The target is the UPF0102 protein ENK29_02220 from Gammaproteobacteria: MERAVPSPSQAAGRKAEDLACDHLRARGLTCLARNFRCRQGEIDLVMKEGDTIVFVEVRARRGTRFGSAEESIDWRKQRKIVATARHFLHIRRLYSCAARFDVITLSGNEDRTRIRWIRDAFTAG

The starting nanobody, numbered sequentially along its chain, is: EVQLVESGGGLVQTGDSLRLSCAASGSIIGNGVSAWFRQAPGKQRELVARVTPGDIPWYADFAKVRFTISRDTAKQTVYLQMSSLRPEDTAVYYCAVVNESFNYWGQGTQVTVSS

All structures and binding outcomes here come from a model's predictions, not from measurement.

Problem: In the binder's CDR3, Asn103 hydrogen-bonds to target His23, touches Ile115 and pairs its backbone with Thr113, while Tyr104 rests against target Arg112. Is N103K+Y104L a gain or a loss for binding?

Solution: Seemingly a large loss. The model cannot place the variant reliably. Lysine may bring unwelcome charge to an arginine-rich surface, but either mutation could be responsible.

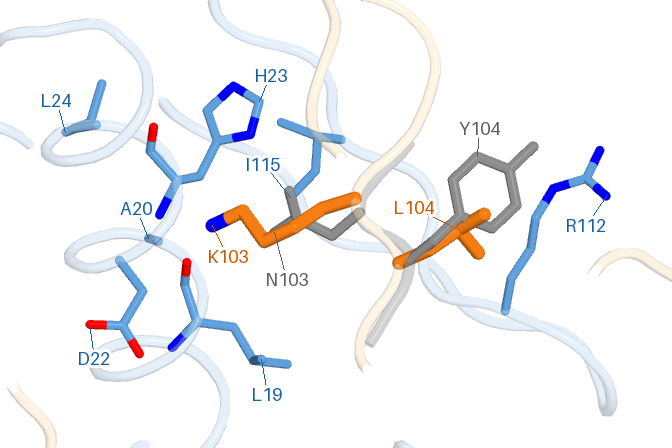
N103K+Y104L overlaid on the parent's pose near target His23, Arg112 and Ile115, with old side chains gray, new ones orange and target residues blue. The close-ups each come from a single predicted structure, whose polar contacts are dashed; a bond that most other predictions lack is treated as absent in the text.

Problem: The binder's Ser101 makes a backbone hydrogen bond with target Ile115, and Asn103 contacts His23, Thr113 and Ile115. Does S101Y+N103M improve binding?

Solution: Yes, an improvement is predicted, and this becomes the parent. Both backbone bonds to the target strand survive. Met103 trades the His23 hydrogen bond for packing against Asp22 and His23 on the target helix, and binder Gln107 gains a hydrogen bond to target Asp111. Flexible methionine may fit well between helix and strand, though neither mutation is isolated.

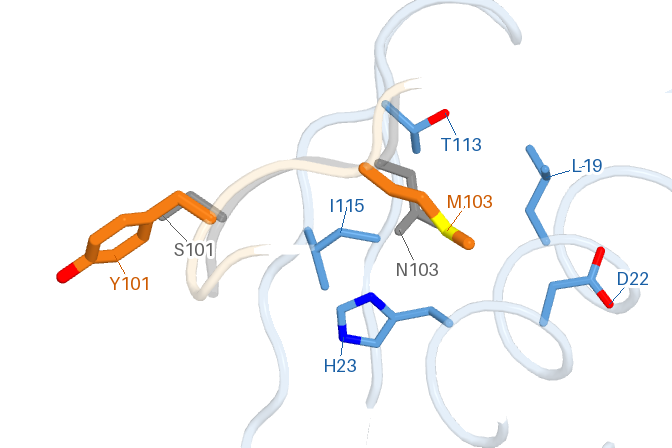
S101Y+N103M beside target Asp22, His23, Thr113 and Ile115.

Problem: The binder's Met103 lies against target Asp22 and His23 and pairs with Thr113, while Tyr104 touches target Arg112. Does M103P+Y104M disrupt association?

Solution: Yes, severely in the prediction, which yields no dependable complex. Proline lacks a backbone NH and is poorly suited to strand pairing, making it the likelier cause.

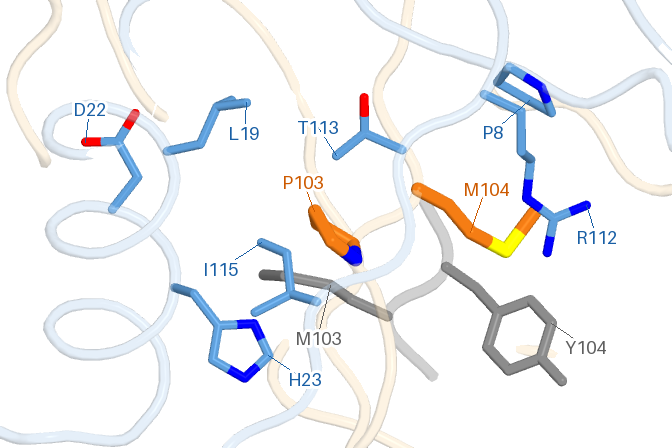
M103P+Y104M near target His23, Arg112 and Thr113.

Problem: The binder's Tyr101 and Met103 bond to the backbone of target Ile115 and Thr113. If Y101G+M103N were the only difference from the parent, would binding remain the same?

Solution: No, it is expected to fall sharply, and the binder's position becomes uncertain. The starting design accommodates Asn103, so suspicion falls on glycine, whose flexibility may loosen the paired stretch.

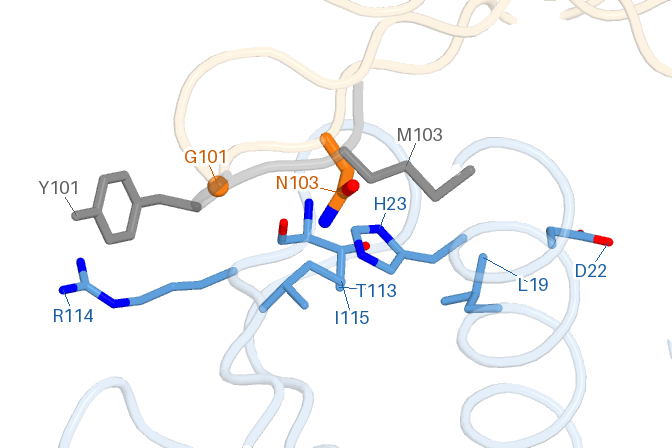
Y101G+M103N overlaid on the parent's pose near target His23, Thr113 and Ile115.

Problem: The binder's Val33, in CDR1, grazes target Ala26, and Val98, in CDR3, nestles against target His23, Ala26 and Arg27. How does V33L+V98T rate?

Solution: Very harmful, by prediction. Leu33 reaches Arg27, and Thr98 hydrogen-bonds to His23 but lets go of Ala26 and Arg27. Binder Gln107 also loses its bond to target Asp111. A new hydrogen bond may be poor payment for lost nonpolar packing, though leucine could share the blame.

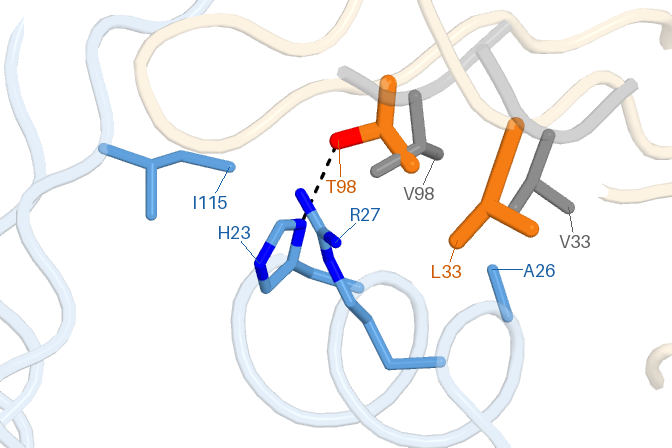
V33L+V98T facing target His23, Ala26 and Arg27.

Problem: The binder's Phe102 lies against target Arg112 and Arg114, and Met103 against Asp22 and His23. Does F102L+M103L make it bind better?

Solution: No, it is modelled to bind worse. Leu102 keeps both arginine contacts. Leu103 still pairs with target Thr113 but exchanges the helix contacts for Ile115, so its branched shape may fit less well than methionine's.

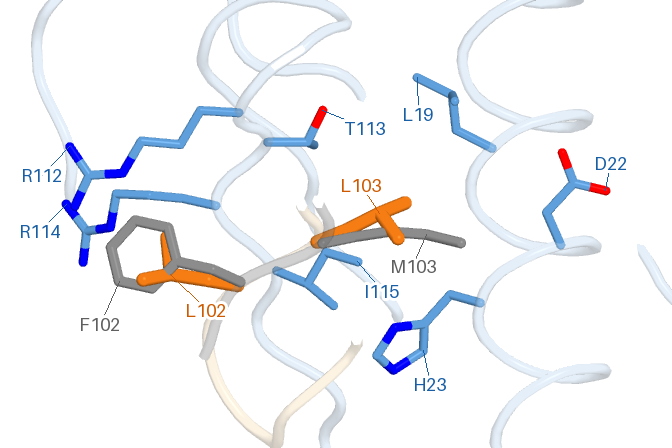
F102L+M103L among target His23, Arg112, Arg114 and Ile115.

Problem: The binder's Asp55, in CDR2, makes no lasting contact, while Met103 touches target Asp22, His23 and Thr113. Would you call D55G+M103S a gain or a loss?

Solution: Seemingly a gain, and the variant is the new parent. Gly55 stays clear of the target. Ser103 keeps the Thr113 backbone bond and touches Ile115, and binder Phe37 now meets target Ala26. Leu103 made the same contacts as serine, so the difference may be size, with a small side chain letting the helix settle closer.

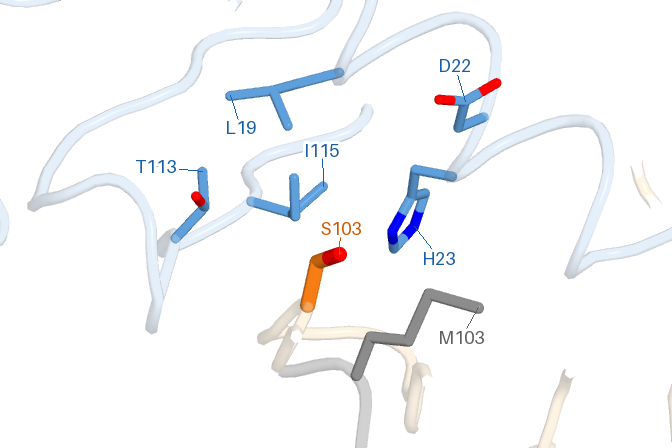
M103S near target His23, Thr113 and Ile115.

Problem: The binder's Gly54, in CDR2, has no regular target partner, and Tyr101 bonds to the backbone of target Ile115. Is G54A+Y101D an improvement?

Solution: No, predicted binding is neither better nor worse, so the parent stays. Ala54 remains out of contact and Asp101 keeps the backbone bond, although binder Phe37 loses target Ala26 and Ser103 loses Ile115. Position 101 apparently contributes mainly through its backbone.

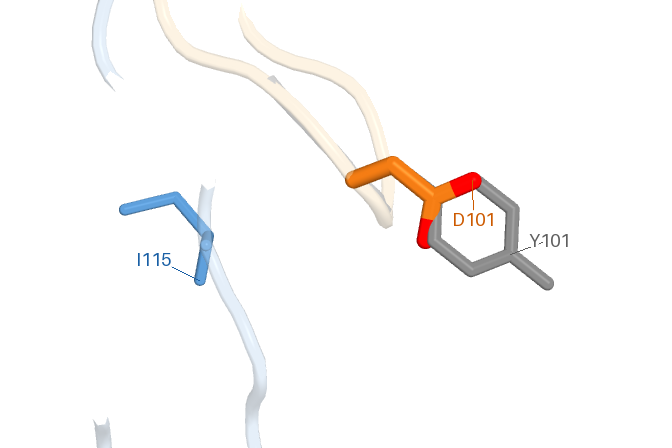
Y101D beside target Ile115.

Problem: In this parent, binder Asn99 only brushes target His23 and Arg27, and Phe102 only brushes His23, Thr113 and Ile115. Does N99S+F102L disrupt association?

Solution: No, computed association is essentially unaffected, and the parent is kept. Ser99 remains marginal. Leu102 leans on target Arg112 and Arg114 while binder Ser103 loses Ile115, changes that may cancel. This hints that Leu103 was the liability in F102L+M103L.

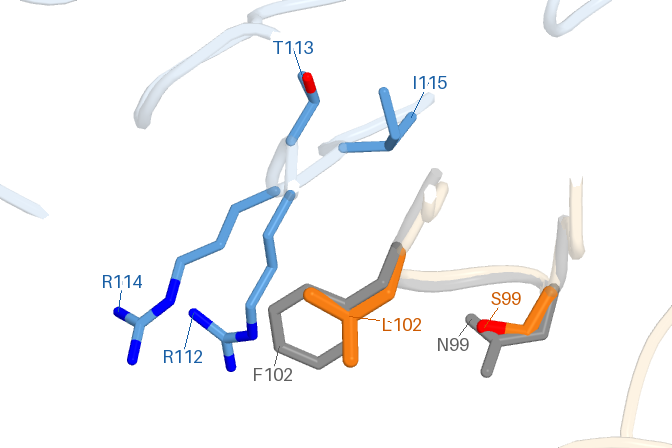
N99S+F102L with target Arg112, Arg114 and Ile115.

Problem: The binder's Glu100, in CDR3, skims target Arg27 and Ile115, and Phe102 has only its light contacts with His23, Thr113 and Ile115. With E100Y+F102I, would binding remain the same?

Solution: No, it is predicted to decrease greatly. Tyr100 hydrogen-bonds to the backbone of target Trp117, Ile102 touches only Arg112, and binder Ser103 swaps Ile115 for a hydrogen bond to His23. Removing a negative charge near Arg27 may be costly, or isoleucine may fit badly.

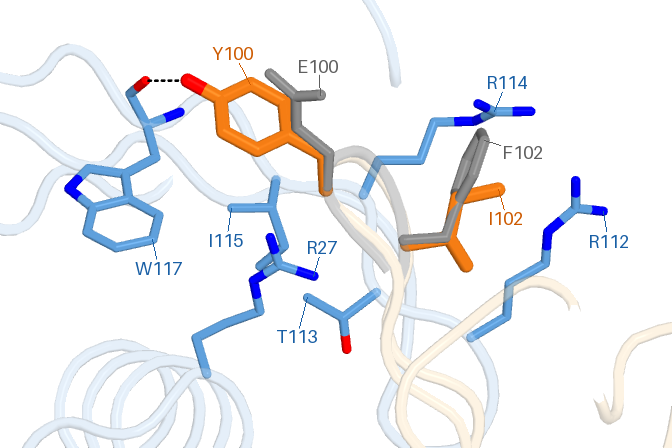
E100Y+F102I near target Arg27, Arg112 and Trp117.

Problem: The binder's Gly55 has no stable contact, and Tyr101 pairs with the backbone of target Ile115. How would you rate G55D+Y101L?

Solution: Most likely neutral in the model, so neither mutation is kept. Leu101 preserves the backbone bond and Asp55 finds no partner. Restoring aspartate at no evident cost suggests that Ser103 drove the gain from D55G+M103S.

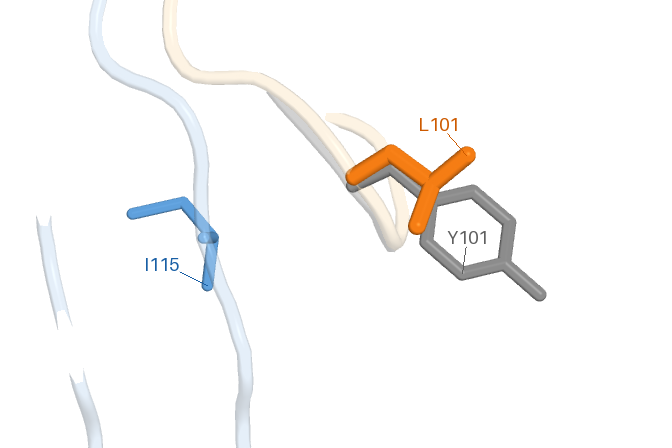
Y101L beside target Ile115.

Problem: The binder's Val33 just reaches target Ala26, and Glu100 just reaches Arg27 and Ile115. Does V33L+E100V give better binding?

Solution: No, predicted binding is far worse, with no trustworthy placement. Both Leu33 and the removal of Glu100 appear in earlier large losses, so the shape of one or the charge of the other could explain this.

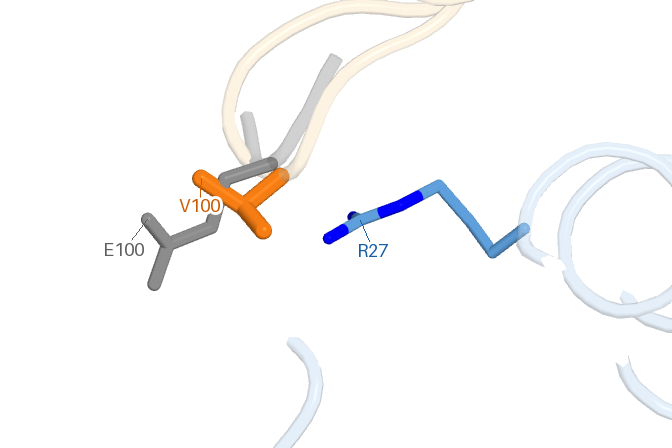
E100V overlaid on the parent's pose near target Arg27.

Problem: The binder's Val33 sits at the edge of target Ala26, and Phe102 lightly touches His23, Thr113 and Ile115. In your view, is V33I+F102M a gain or a loss?

Solution: Seemingly a gain, and both mutations pass into the parent. Ile33 presses against target Ala26 and Arg27, and Met102 lies along Arg112, Thr113 and Arg114. Its flexible, uncharged chain probably suits the hydrocarbon stems of the arginines.

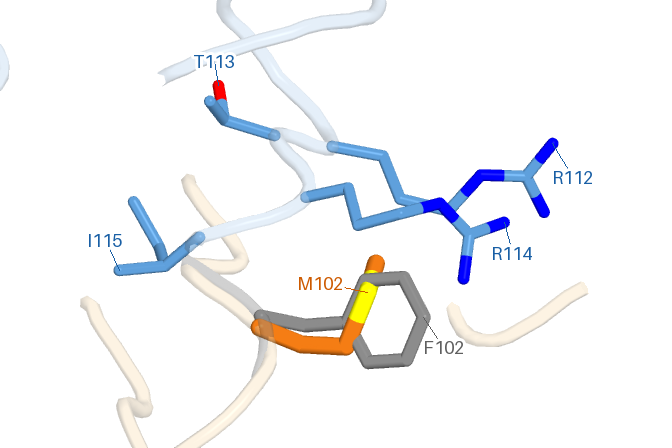
F102M along target Arg112, Thr113 and Arg114.

Problem: The binder's Ala35, in CDR1, makes no persistent contact, and Met102 spans target Arg112 to Arg114. Does A35S+M102K represent an improvement?

Solution: No, a large regression is predicted, and no reliable complex emerges. Lysine resembles methionine in shape but would put positive charge beside two arginines. Ser35 may also contribute.

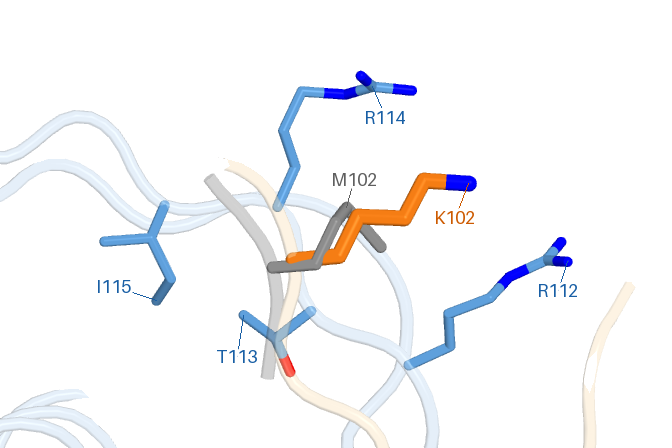
M102K overlaid on the parent's pose beside target Arg112 and Arg114.

Problem: The binder's Ile33 covers target Ala26 and Arg27, while Ser103 pairs with Thr113 and touches Ile115. Does I33T+S103R disrupt association?

Solution: Yes, it is expected to disrupt it badly, leaving the binder without a well-defined position. Arginine is probably too bulky and charged for the space between helix and strand, and threonine offers less nonpolar surface.

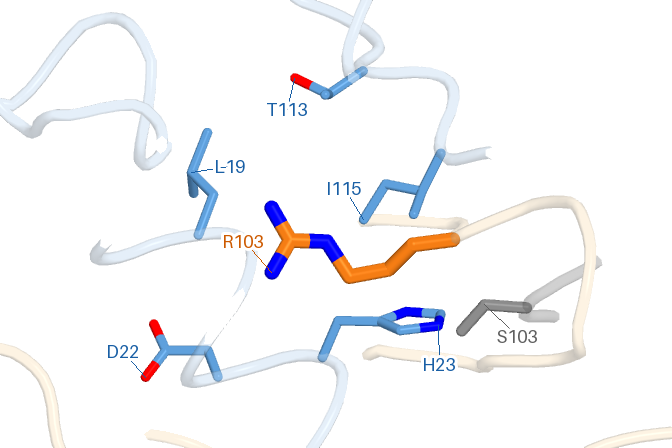
S103R near target His23, Thr113 and Ile115.

Problem: The binder's Ile33 contacts target Ala26 and Arg27, and Gly54 has no steady partner. If I33V+G54A were the only difference from the parent, would binding remain the same?

Solution: Yes, it is computed to stay about the same, and the parent is retained. Val33 merely grazes Ala26, and Ala54 adds no contact. This points to Met102 as the main source of the gain from V33I+F102M.

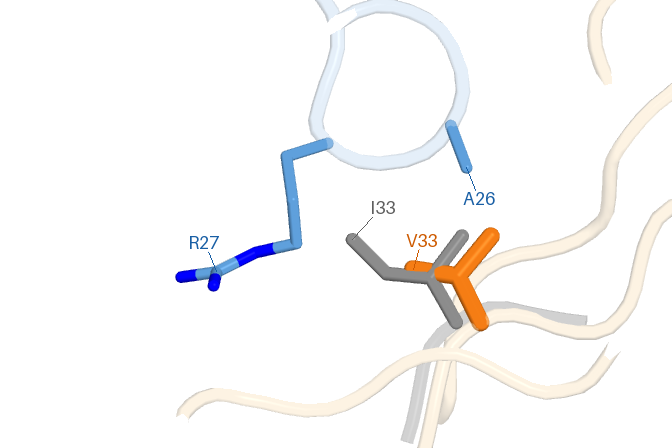
I33V facing target Ala26 and Arg27.

Problem: The binder's Ile33 meets the target helix at Ala26 and Arg27, and Ser103 meets the strand at Thr113 and Ile115. How does I33R+S103R rate?

Solution: Most likely very harmful, as the model finds no convincing arrangement. Arg33 could repel target Arg27, and Arg103 again accompanies a collapse, consistent with that position disfavoring long, positive side chains.

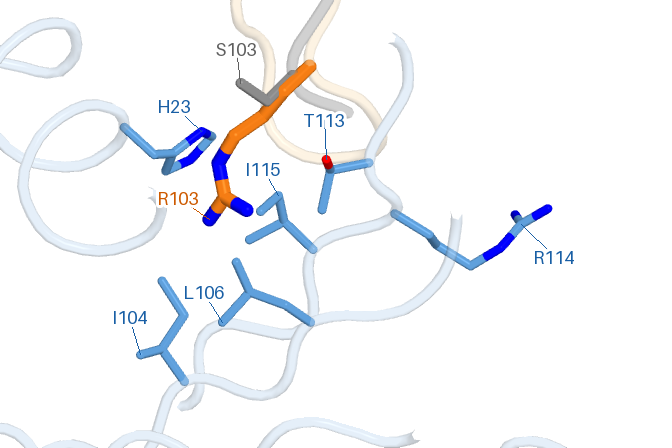
S103R overlaid on the parent's pose near target His23, Thr113 and Ile115.

Problem: The binder's Arg50, in CDR2, rests on target Ala26, and Tyr104 on target Arg112. Does R50K+Y104L make it bind better?

Solution: No, predicted binding stays about the same, and neither mutation is adopted. Both contacts persist, and Lys50 adds a hydrogen bond to the Ala26 backbone. Binder Glu1 gains Arg112 and Ser103 bonds to His23, but binder Ile33 and Phe37 lose Ala26, and Asn99 loses a backbone bond to Arg27. These shifts may balance. Since Leu104 is tolerated here, Lys103 is the likelier problem in N103K+Y104L.

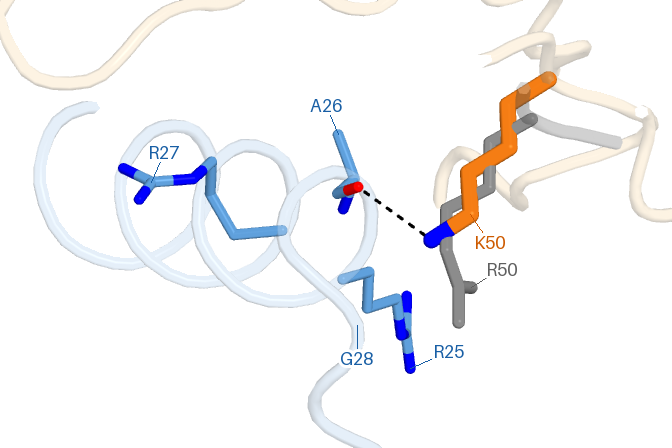
R50K near target Arg25, Ala26 and Arg27.

The best design carries V33I+D55G+S101Y+F102M+N103S and is predicted to bind far better than the start: EVQLVESGGGLVQTGDSLRLSCAASGSIIGNGISAWFRQAPGKQRELVARVTPGGIPWYADFAKVRFTISRDTAKQTVYLQMSSLRPEDTAVYYCAVVNEYMSYWGQGTQVTVSS

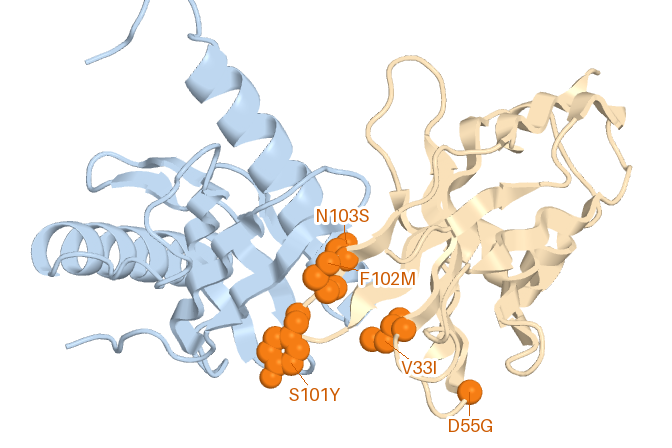
The final complex, with the target pale blue, the binder pale orange and side chains that differ from the start as orange spheres.

The predictions favor a binder that holds the target's helix and strand together. On the strand, binder positions 101, 103 and 105 pair by backbone with target Ile115, Thr113 and Asp111. Position 101 accepts tyrosine, leucine or aspartate. Position 102 does best with methionine along target Arg112 and Arg114, position 103 with a small serine, and position 104 takes tyrosine or leucine.

On the helix, the predictions favor compact nonpolar residues near target Ala26: valine at binder position 98, and valine or isoleucine at 33. The binder's framework, never mutated here, supplies Phe37, Leu47 and Trp105 for packing and Arg45 for a salt bridge to target Asp22.

The things to avoid are inferred from paired mutations: positive charge at binder positions 33, 102 or 103, glycine at 101, proline at 103, leucine at 33, and replacement of Val98 or Glu100. An extra hydrogen bond alone is no assurance of better predicted binding.